Side-chain swaps in a nanobody against an Actinomycetota protein

The surface this nanobody covers is built around an acidic helix near the target's N terminus, with the adjoining loops, a little strand and part of a second helix. The target is a pyridoxamine 5'-phosphate oxidase N-terminal domain-containing protein from Actinomycetota. All structures and effects described here come from computation, and none from experiment.

Target: MTEADIARAILDENSFMTLATADASGTPWACPVWFATEDYHTLYWVSPPSARHSRNLAARPTVSIVVFDSTVRPNEGQAVYLMATAAQVPEADLERELAVYSRVSVRAGLGEWGLERVSGDARLRLYRATVTEHYILDPESPVETRIPVSP

Starting nanobody: QVQLQESGGGLVQAGGSLRLSCAASGTLYNPLSSGWYRQAPGKEREFVATIYRNGRTEYADSVKGRFTISRDNAKNTVYLQMNSLKPEDTAVYYCAVKAELGPGSPFSRRYWGQGTQVTVSS

Here is the predicted structure of the unmutated complex.
Amino acid sequence: MTEADIARAILDENSFMTLATADASGTPWACPVWFATEDYHTLYWVSPPSARHSRNLAARPTVSIVVFDSTVRPNEGQAVYLMATAAQVPEADLERELAVYSRVSVRAGLGEWGLERVSGDARLRLYRATVTEHYILDPESPVETRIPVSP
Amino acid sequence: QVQLQESGGGLVQAGGSLRLSCAASGTLYNPLSSGWYRQAPGKEREFVATIYRNGRTEYADSVKGRFTISRDNAKNTVYLQMNSLKPEDTAVYYCAVKAELGPGSPFSRRYWGQGTQVTVSS
């Protein structure tokens, strides 16, 4: 497996990602969210805009993300680490990008998502993270060292 | 309780073919990946092939072009077509499926079958 294949496998085999956000003063906040991706570069989730991670992203759109399998033994760990910019998906893009989230949701057995669930008076909105950097743990290193990858 | 059962193993001459099947009993929630691993005597278990929930496949370099993984979602069954078999393919082959512990669960588990012996004689 190539290093890019390792990153794709982790993103394909795990349904939750942990968002690391911060408020305007730099106070950190971590939140796991169920996510969808088809291209490994744009990741989608739904959340209330009133949630702390959503408010943090409105003030500071930079986010760090980790995806990993917590059920493996300590010496078998692998992870994807992402640097990204995140925002609520704007109205102009919403129908197209919600279709990605909906396809992944249906494949997972969780149901379809139509616009009525993420717009207007709905409590939830669709968010996207646009990834600028992907990393994995170096599979050849005896110590945990992150290396950049291009999935 | 999920249980995986492999079938289709056996003794075959070099250059021959076998098709392995792995059937799941019980409920699998959101199967994320289904795959095959193998373990030869005195060696560690090694990756062979995986098919992911989005249909993407991956193969170990040693089997590329000879082995094909496929899946029948309606039957909860994954297959490994093994062609052009070599003596070094001799191993116990294990099916593995990673799936969620419940609908929408943040927790998942990799389930393993009991293994099926494949022996390739020269």
């Amino acid at each position: 497996m190539t290093e890019a294949d390792i990153a794709r496998a982790i993103l394909d085999e795990n349904s939750f990602m942990t968002l690391a956000t911060a408020d305007a003063s730099g106070t950190p906040w971590a939140c796991p969210v169920w996510f969808a991706t088809e291209d490994y570069h744009t990741l989608y989730w739904v959340s209330p805009p009133s949630a702390r991670h959503s408010r943090n992203l409105a003030a500071r759109p930079t986010v760090s993300i980790v995806v990993f399998d917590s059920t493996v033994r300590p010496n078998e760990g692998q992870a994807v680490y992402l640097m990204a910019t995140a925002a609520q998906v704007p109205e102009a893009d919403l129908e197209r990008e919600l279709a990605v989230y909906s396809r992944v949701s249906v494949r997972a057995g969780l149901g379809e998502w139509g616009l009525e669930r993420v717009s207007g008076d709905a409590r939830l909105r669709l968010y996207r993270a646009t990834v600028t950097e992907h990393y994995i743990l170096d599979p050849e290193s005896p110590v945990e060292t992150r290396i950049p990858v291009s999935p | 309780q999920v249980q995986l059962q492999e079938s289709g193993g056996g003794l075959v001459q070099a250059g021959g073919s076998l098709r392995l099947s792995c059937a799941a009993s019980g409920t699998l929630y959101n199967p994320l990946s289904s795959g095959w691993y193998r373990q030869a005597p005195g060696k560690e278990r090694e990756f062979v092939a995986t098919i992911y929930r989005n249909g993407r496949t991956e193969y170990a370099d040693s089997v590329k072009g000879r082995f094909t993984i496929s899946r029948d979602n309606a039957k909860n069954t994954v297959y490994l077509q093994m062609n052009s078999l070599k003596p070094e393919d001799t191993a116990v082959y294990y099916c593995a499926v990673k799936a969620e512990l419940g609908p929408g669960s943040p927790f998942s588990r990799r389930y393993w079958g009991q293994g099926t012996q494949v022996t390739v004689s020269s």

Numbering runs sequentially along each chain, not by an antibody scheme. Each mutant is made from the best design so far and compared with it.

Carrying K98Y, the binder is predicted to attach to the target much less firmly. In CDR3, K98 forms a salt bridge with target D69, hydrogen-bonds to N14 and the backbone of E13, and rests against E13. With tyrosine there, the binder cannot be placed reliably. A neutral ring is presumably a poor substitute for a flexible, positive side chain among these polar groups.

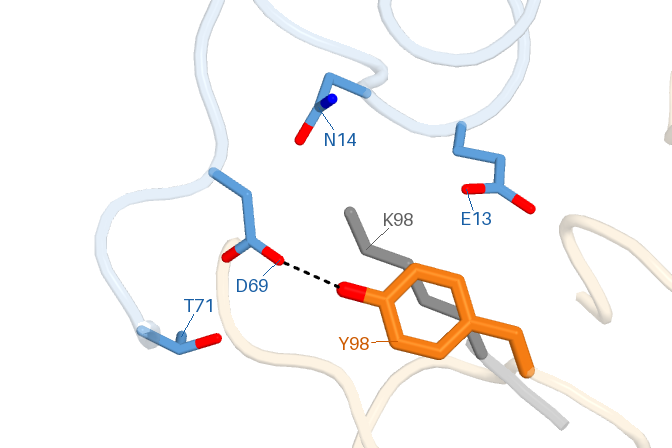
K98Y near target E13, N14, D69 and T71, with the old side chain in gray, the new one in orange and target residues in blue. Here and below, any dashes link polar atoms that lie close in one sampled model; the discussion ignores those that don't recur across predictions.

If N54E is engineered into CDR2, the target is expected to find the binder a looser partner. N54 hydrogen-bonds to target D12 and Y40, whereas the mutant has no dependable binding position. Glutamate cannot donate a hydrogen bond as the amide does, and it probably repels D12.

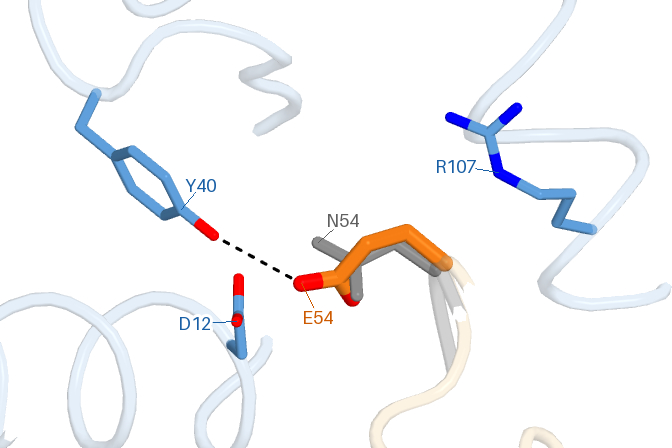
N54E with target D12, Y40 and R107.

G104A is likely an improvement in predicted binding. This CDR3 glycine only grazes target F16 and L110, while alanine's methyl group packs against L110. That small hydrophobic contact may help, although binder R56 loses its hydrogen bond to the backbone of target R8. A104 joins the best design so far.

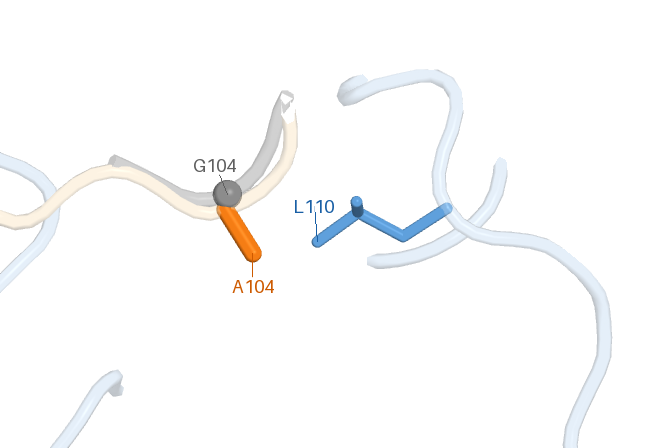
G104A beside target L110.

E58D probably improves binding, going by the model. E58 in CDR2 lies against target D5, acid next to acid. The shorter aspartate is still near that charge but packs on target M1 instead, which may be a more comfortable fit. The swap is carried forward, even though binder A104 no longer packs on L110.

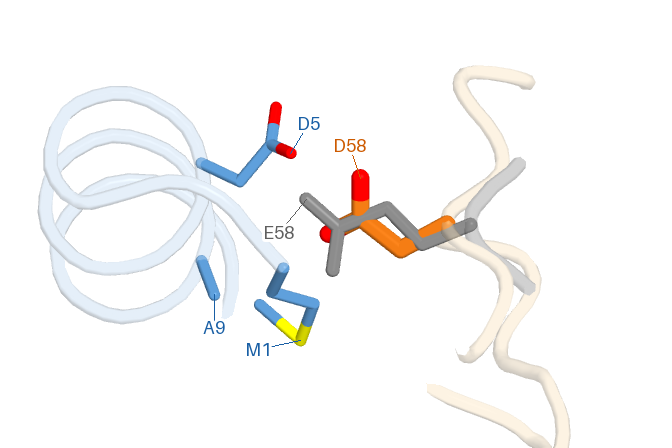
E58D with target M1, D5 and A9.

With R110Y, the binder should hold on far less firmly in the prediction. R110 in CDR3 forms a salt bridge with target E13. Tyrosine still hydrogen-bonds to E13 but has no charge to pair with it, which is the likely problem. The binder's framework residue F47 also loses its contact with target M1.

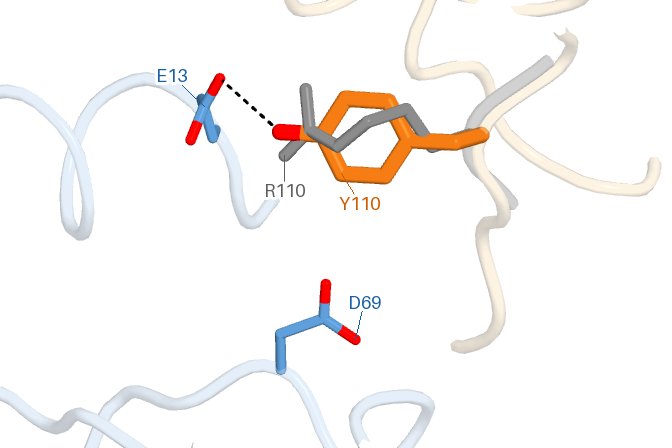
R110Y with target E13 and D69.

Put A104G into the binder, and the target is predicted to find it an essentially unchanged partner. By now alanine only brushes target L110, and the restored glycine brushes F16 and L110. The methyl group's earlier benefit thus seems to depend on the rest of the design. A104 stays.

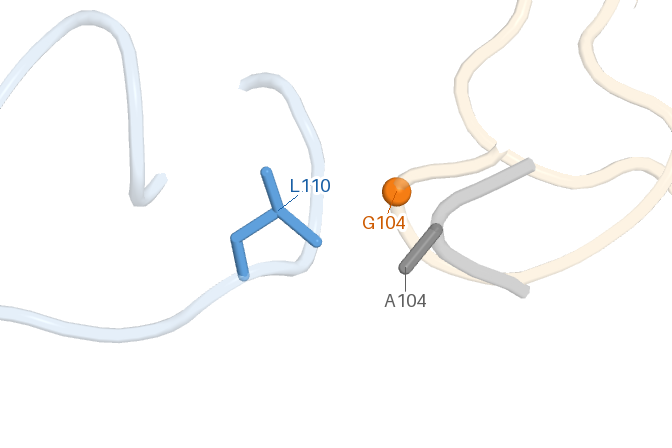
A104G beside target L110.

N30S is likely a gain in computed affinity. N30 in CDR1 packs on target A108, in the second helix. Serine keeps that contact and adds a hydrogen bond to the backbone of target R107, plausibly because the shorter side chain puts its polar group at a better distance. The best design so far now includes S30.

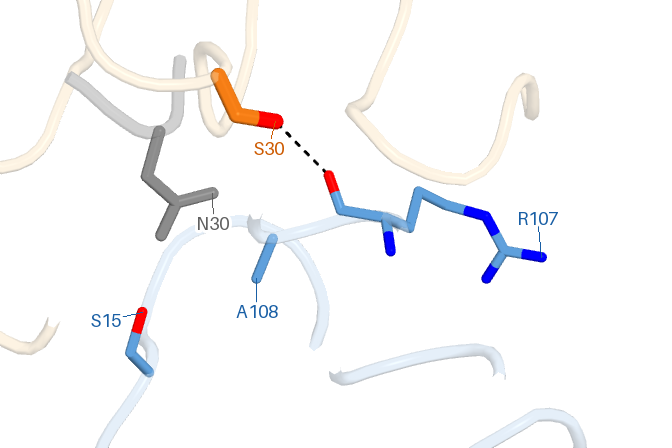
N30S with target S15, R107 and A108.

S33D is predicted to impair binding severely. S33 in CDR1 sits against target E13 and hydrogen-bonds to it, and with aspartate the model finds no convincing arrangement for the complex. Replacing a hydroxyl donor with a negative charge right beside a glutamate is the probable cause.

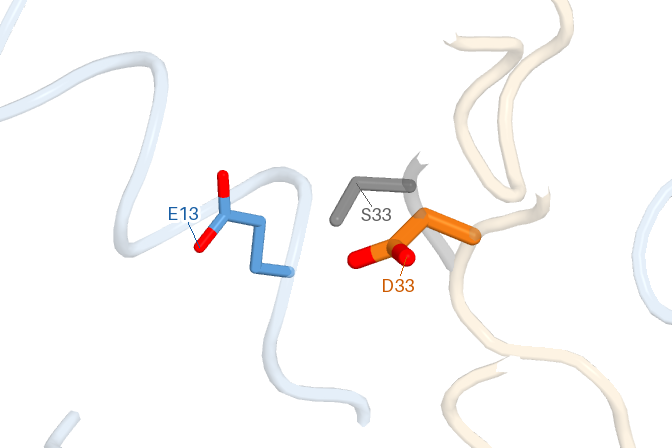
S33D beside target E13.

Carrying S105V, the binder is expected to attach less firmly. Serine and valine at this CDR3 position both just skim target F16, and binder E100 gains some packing on target S15. The contacts do not explain the loss, though a branched side chain might suit the loop's shape less well.

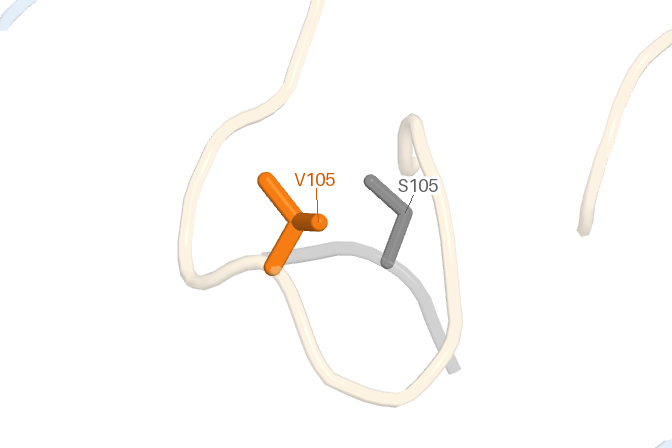
S105V, with no target residue close enough to be drawn.

If R110N is introduced, the target should find the binder a much looser partner, by the calculation. The salt bridge to target E13 disappears, and asparagine makes only a glancing contact with T71. Together with the tyrosine mutant, this suggests that the position needs both reach and positive charge.

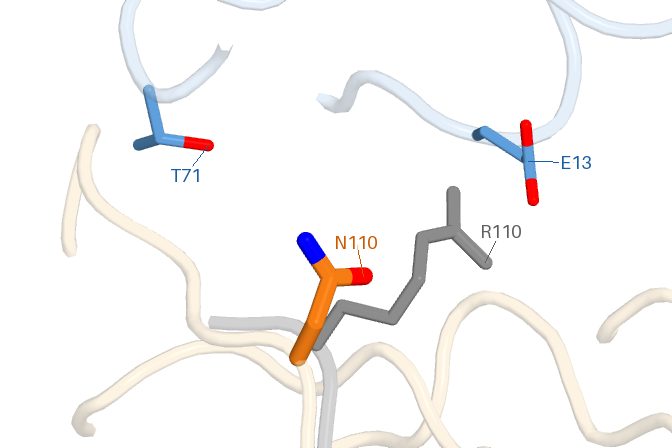
R110N with target E13 and T71.

E100D is likely a wash for predicted binding. Either acid at this CDR3 position hydrogen-bonds to target S15, so the difference in length appears to be tolerated. The best design so far keeps E100.

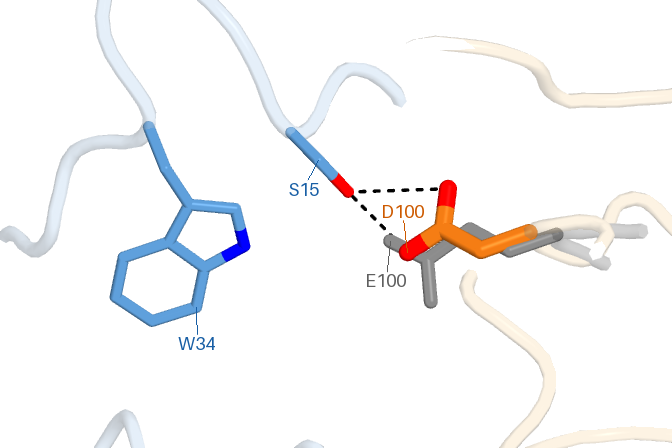
E100D with target S15 and W34.

E100N probably impairs binding badly, as modelled. Asparagine also hydrogen-bonds to target S15, so the contacts alone cannot account for this. Since the similarly sized aspartate is tolerated, the carboxylate seems to matter, perhaps as a stronger hydrogen-bond acceptor or as a support for the binder's own loop.

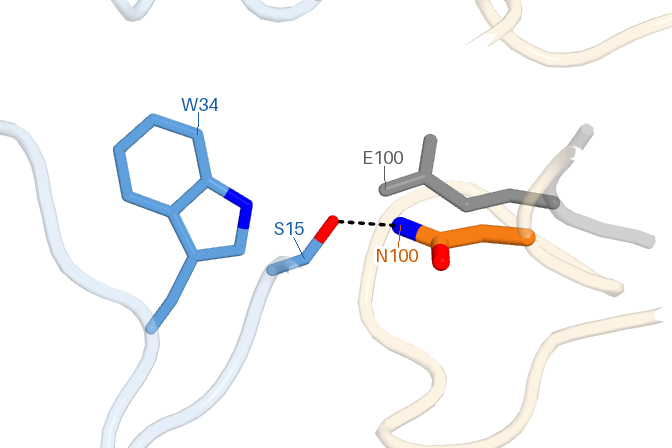
E100N with target S15 and W34.

With R53A in CDR2, the predicted attachment is less firm. R53 hydrogen-bonded to the backbone of target D12 in the starting design, but at this stage it lies against R107 and A108. Alanine touches only R107. The lost coverage of the second helix probably outweighs a new hydrogen bond from binder D61 to the backbone of target M1.

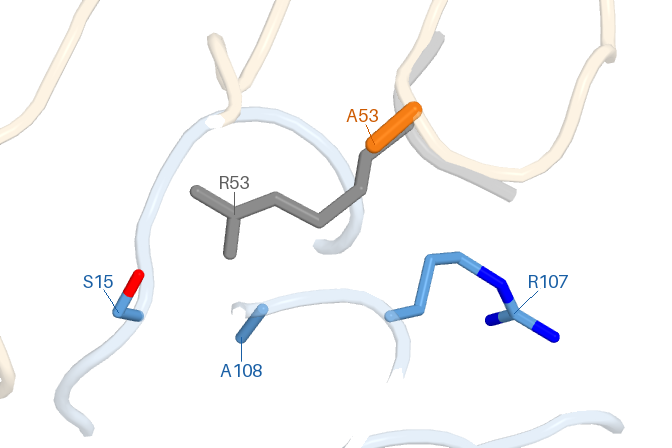
R53A with target S15, R107 and A108.

Engineer in Y52R, and the target is expected to find the binder a far looser partner. Y52 in CDR2 lies across target A9, D12 and E13. Arginine keeps those contacts and adds salt bridges to both acids, while binder R56 gains packing on target Y40 and binder R110 a salt bridge to D69. However, the hydrogen bonds from binder S33 to E13 and from binder N54 to Y40 vanish, as does the packing of R56 on target R8. The flat ring apparently keeps this network in order, and extra charge pairs do not make up for disturbing it.

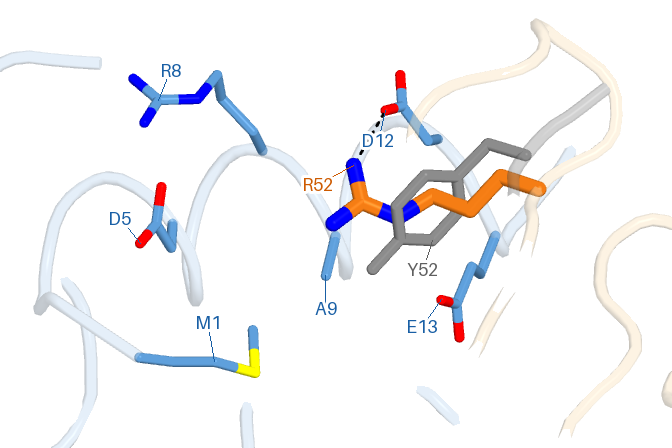
Y52R with target M1, D5, R8, A9, D12 and E13.

D58S is likely a setback for modelled affinity. Serine removes the negative charge near target D5, but it hardly reaches either D5 or M1, whereas aspartate packs on M1. Binder A104 regains its packing on L110 without rescuing the mutant. Across the three residues tried at 58, contact with M1 seems more useful than escaping the repulsion.

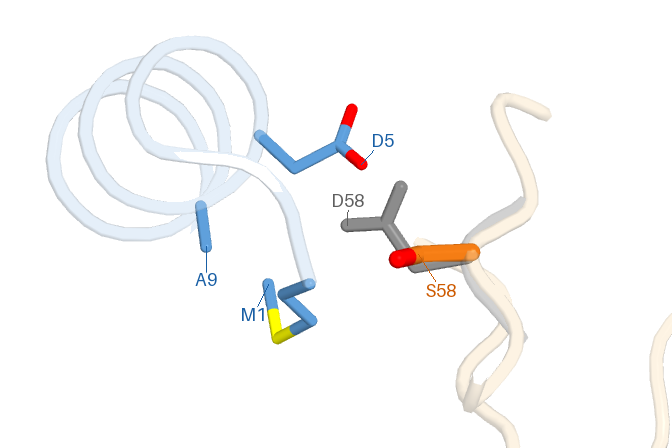
D58S with target M1, D5 and A9.

S33L is predicted to weaken binding greatly. Leucine cannot supply serine's hydrogen bond to target E13, and the binder again has no reliable placement. Aspartate and leucine are both larger than serine and both lack its hydroxyl, so the site probably calls for a small donor.

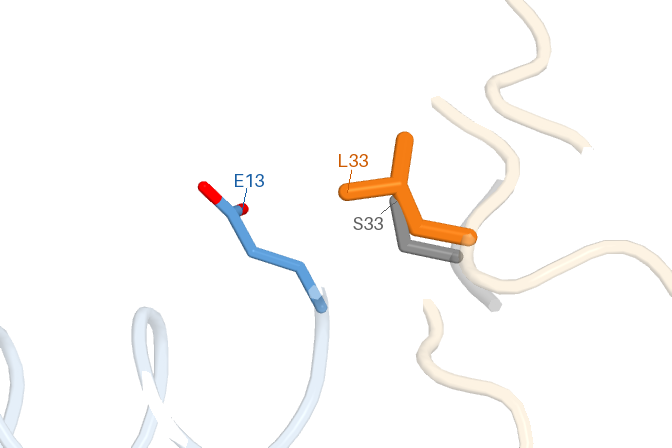
S33L beside target E13.

Carrying S30R, the binder is computed to attach much less firmly. Serine's hydrogen bond to the backbone of target R107 and its packing on A108 give way to a hydrogen bond to the A108 backbone and packing on G109 and L110. Binder N54 also loses its bond to target Y40. The long side chain may be nudging the binder out of position.

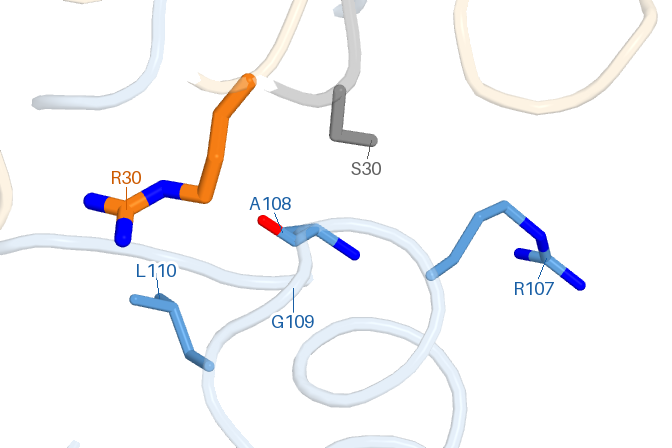
S30R with target R107, A108, G109 and L110.

If S105D is built in, the target is predicted to find the binder a much looser partner. Serine's faint touch on target F16 is replaced by no persistent contact at all, which is too little change to explain so large a loss. With valine also unfavorable, serine may matter mainly to the conformation of CDR3.

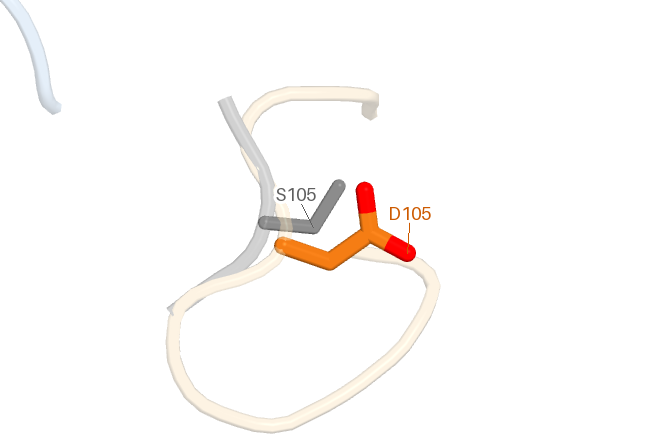
S105D, with no target residue close enough to be drawn.

The best design overall carries N30S, E58D and G104A. Its interface is modelled with confidence, and it is predicted to bind far better than the starting nanobody.

Final nanobody: QVQLQESGGGLVQAGGSLRLSCAASGTLYSPLSSGWYRQAPGKEREFVATIYRNGRTDYADSVKGRFTISRDNAKNTVYLQMNSLKPEDTAVYYCAVKAELGPASPFSRRYWGQGTQVTVSS

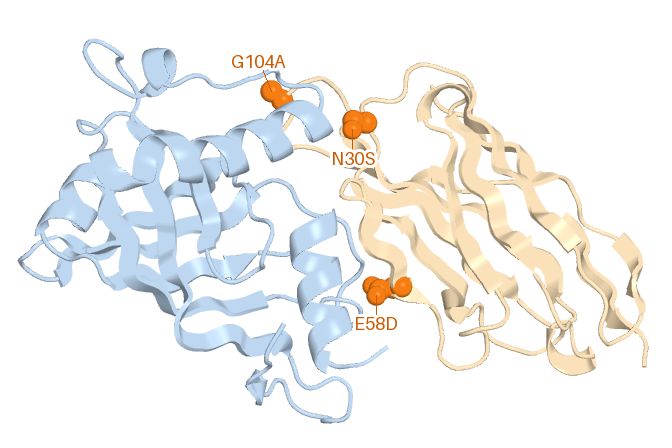
The final complex, with the target in pale blue, the binder in pale orange and the side chains that differ from the start as orange spheres.

So what does this target want? The predictions favor a binder that surrounds target D12 and E13 with well-placed partners. On the binder, that means a small hydroxyl at 33, an aromatic ring at 52, a neutral amide at 54, and long positive side chains at 98 and 110, pairing with target D69 and E13 respectively. Binder L32, F47, R56 and P106 also contribute contacts, but none was varied.

Around that center, the predictions favor serine at binder position 30 and a long side chain at 53 against target R107 and A108, aspartate at 58 against target M1, and either acid at 100 facing target S15. Serine is preferred at 105, and alanine has at most a context-dependent edge over glycine at 104. They argue against new acids next to target D12 or E13, bulky residues at binder 30 or 33, removing the charge at 98, 100 or 110, and adding salt bridges at the expense of the existing hydrogen bonds.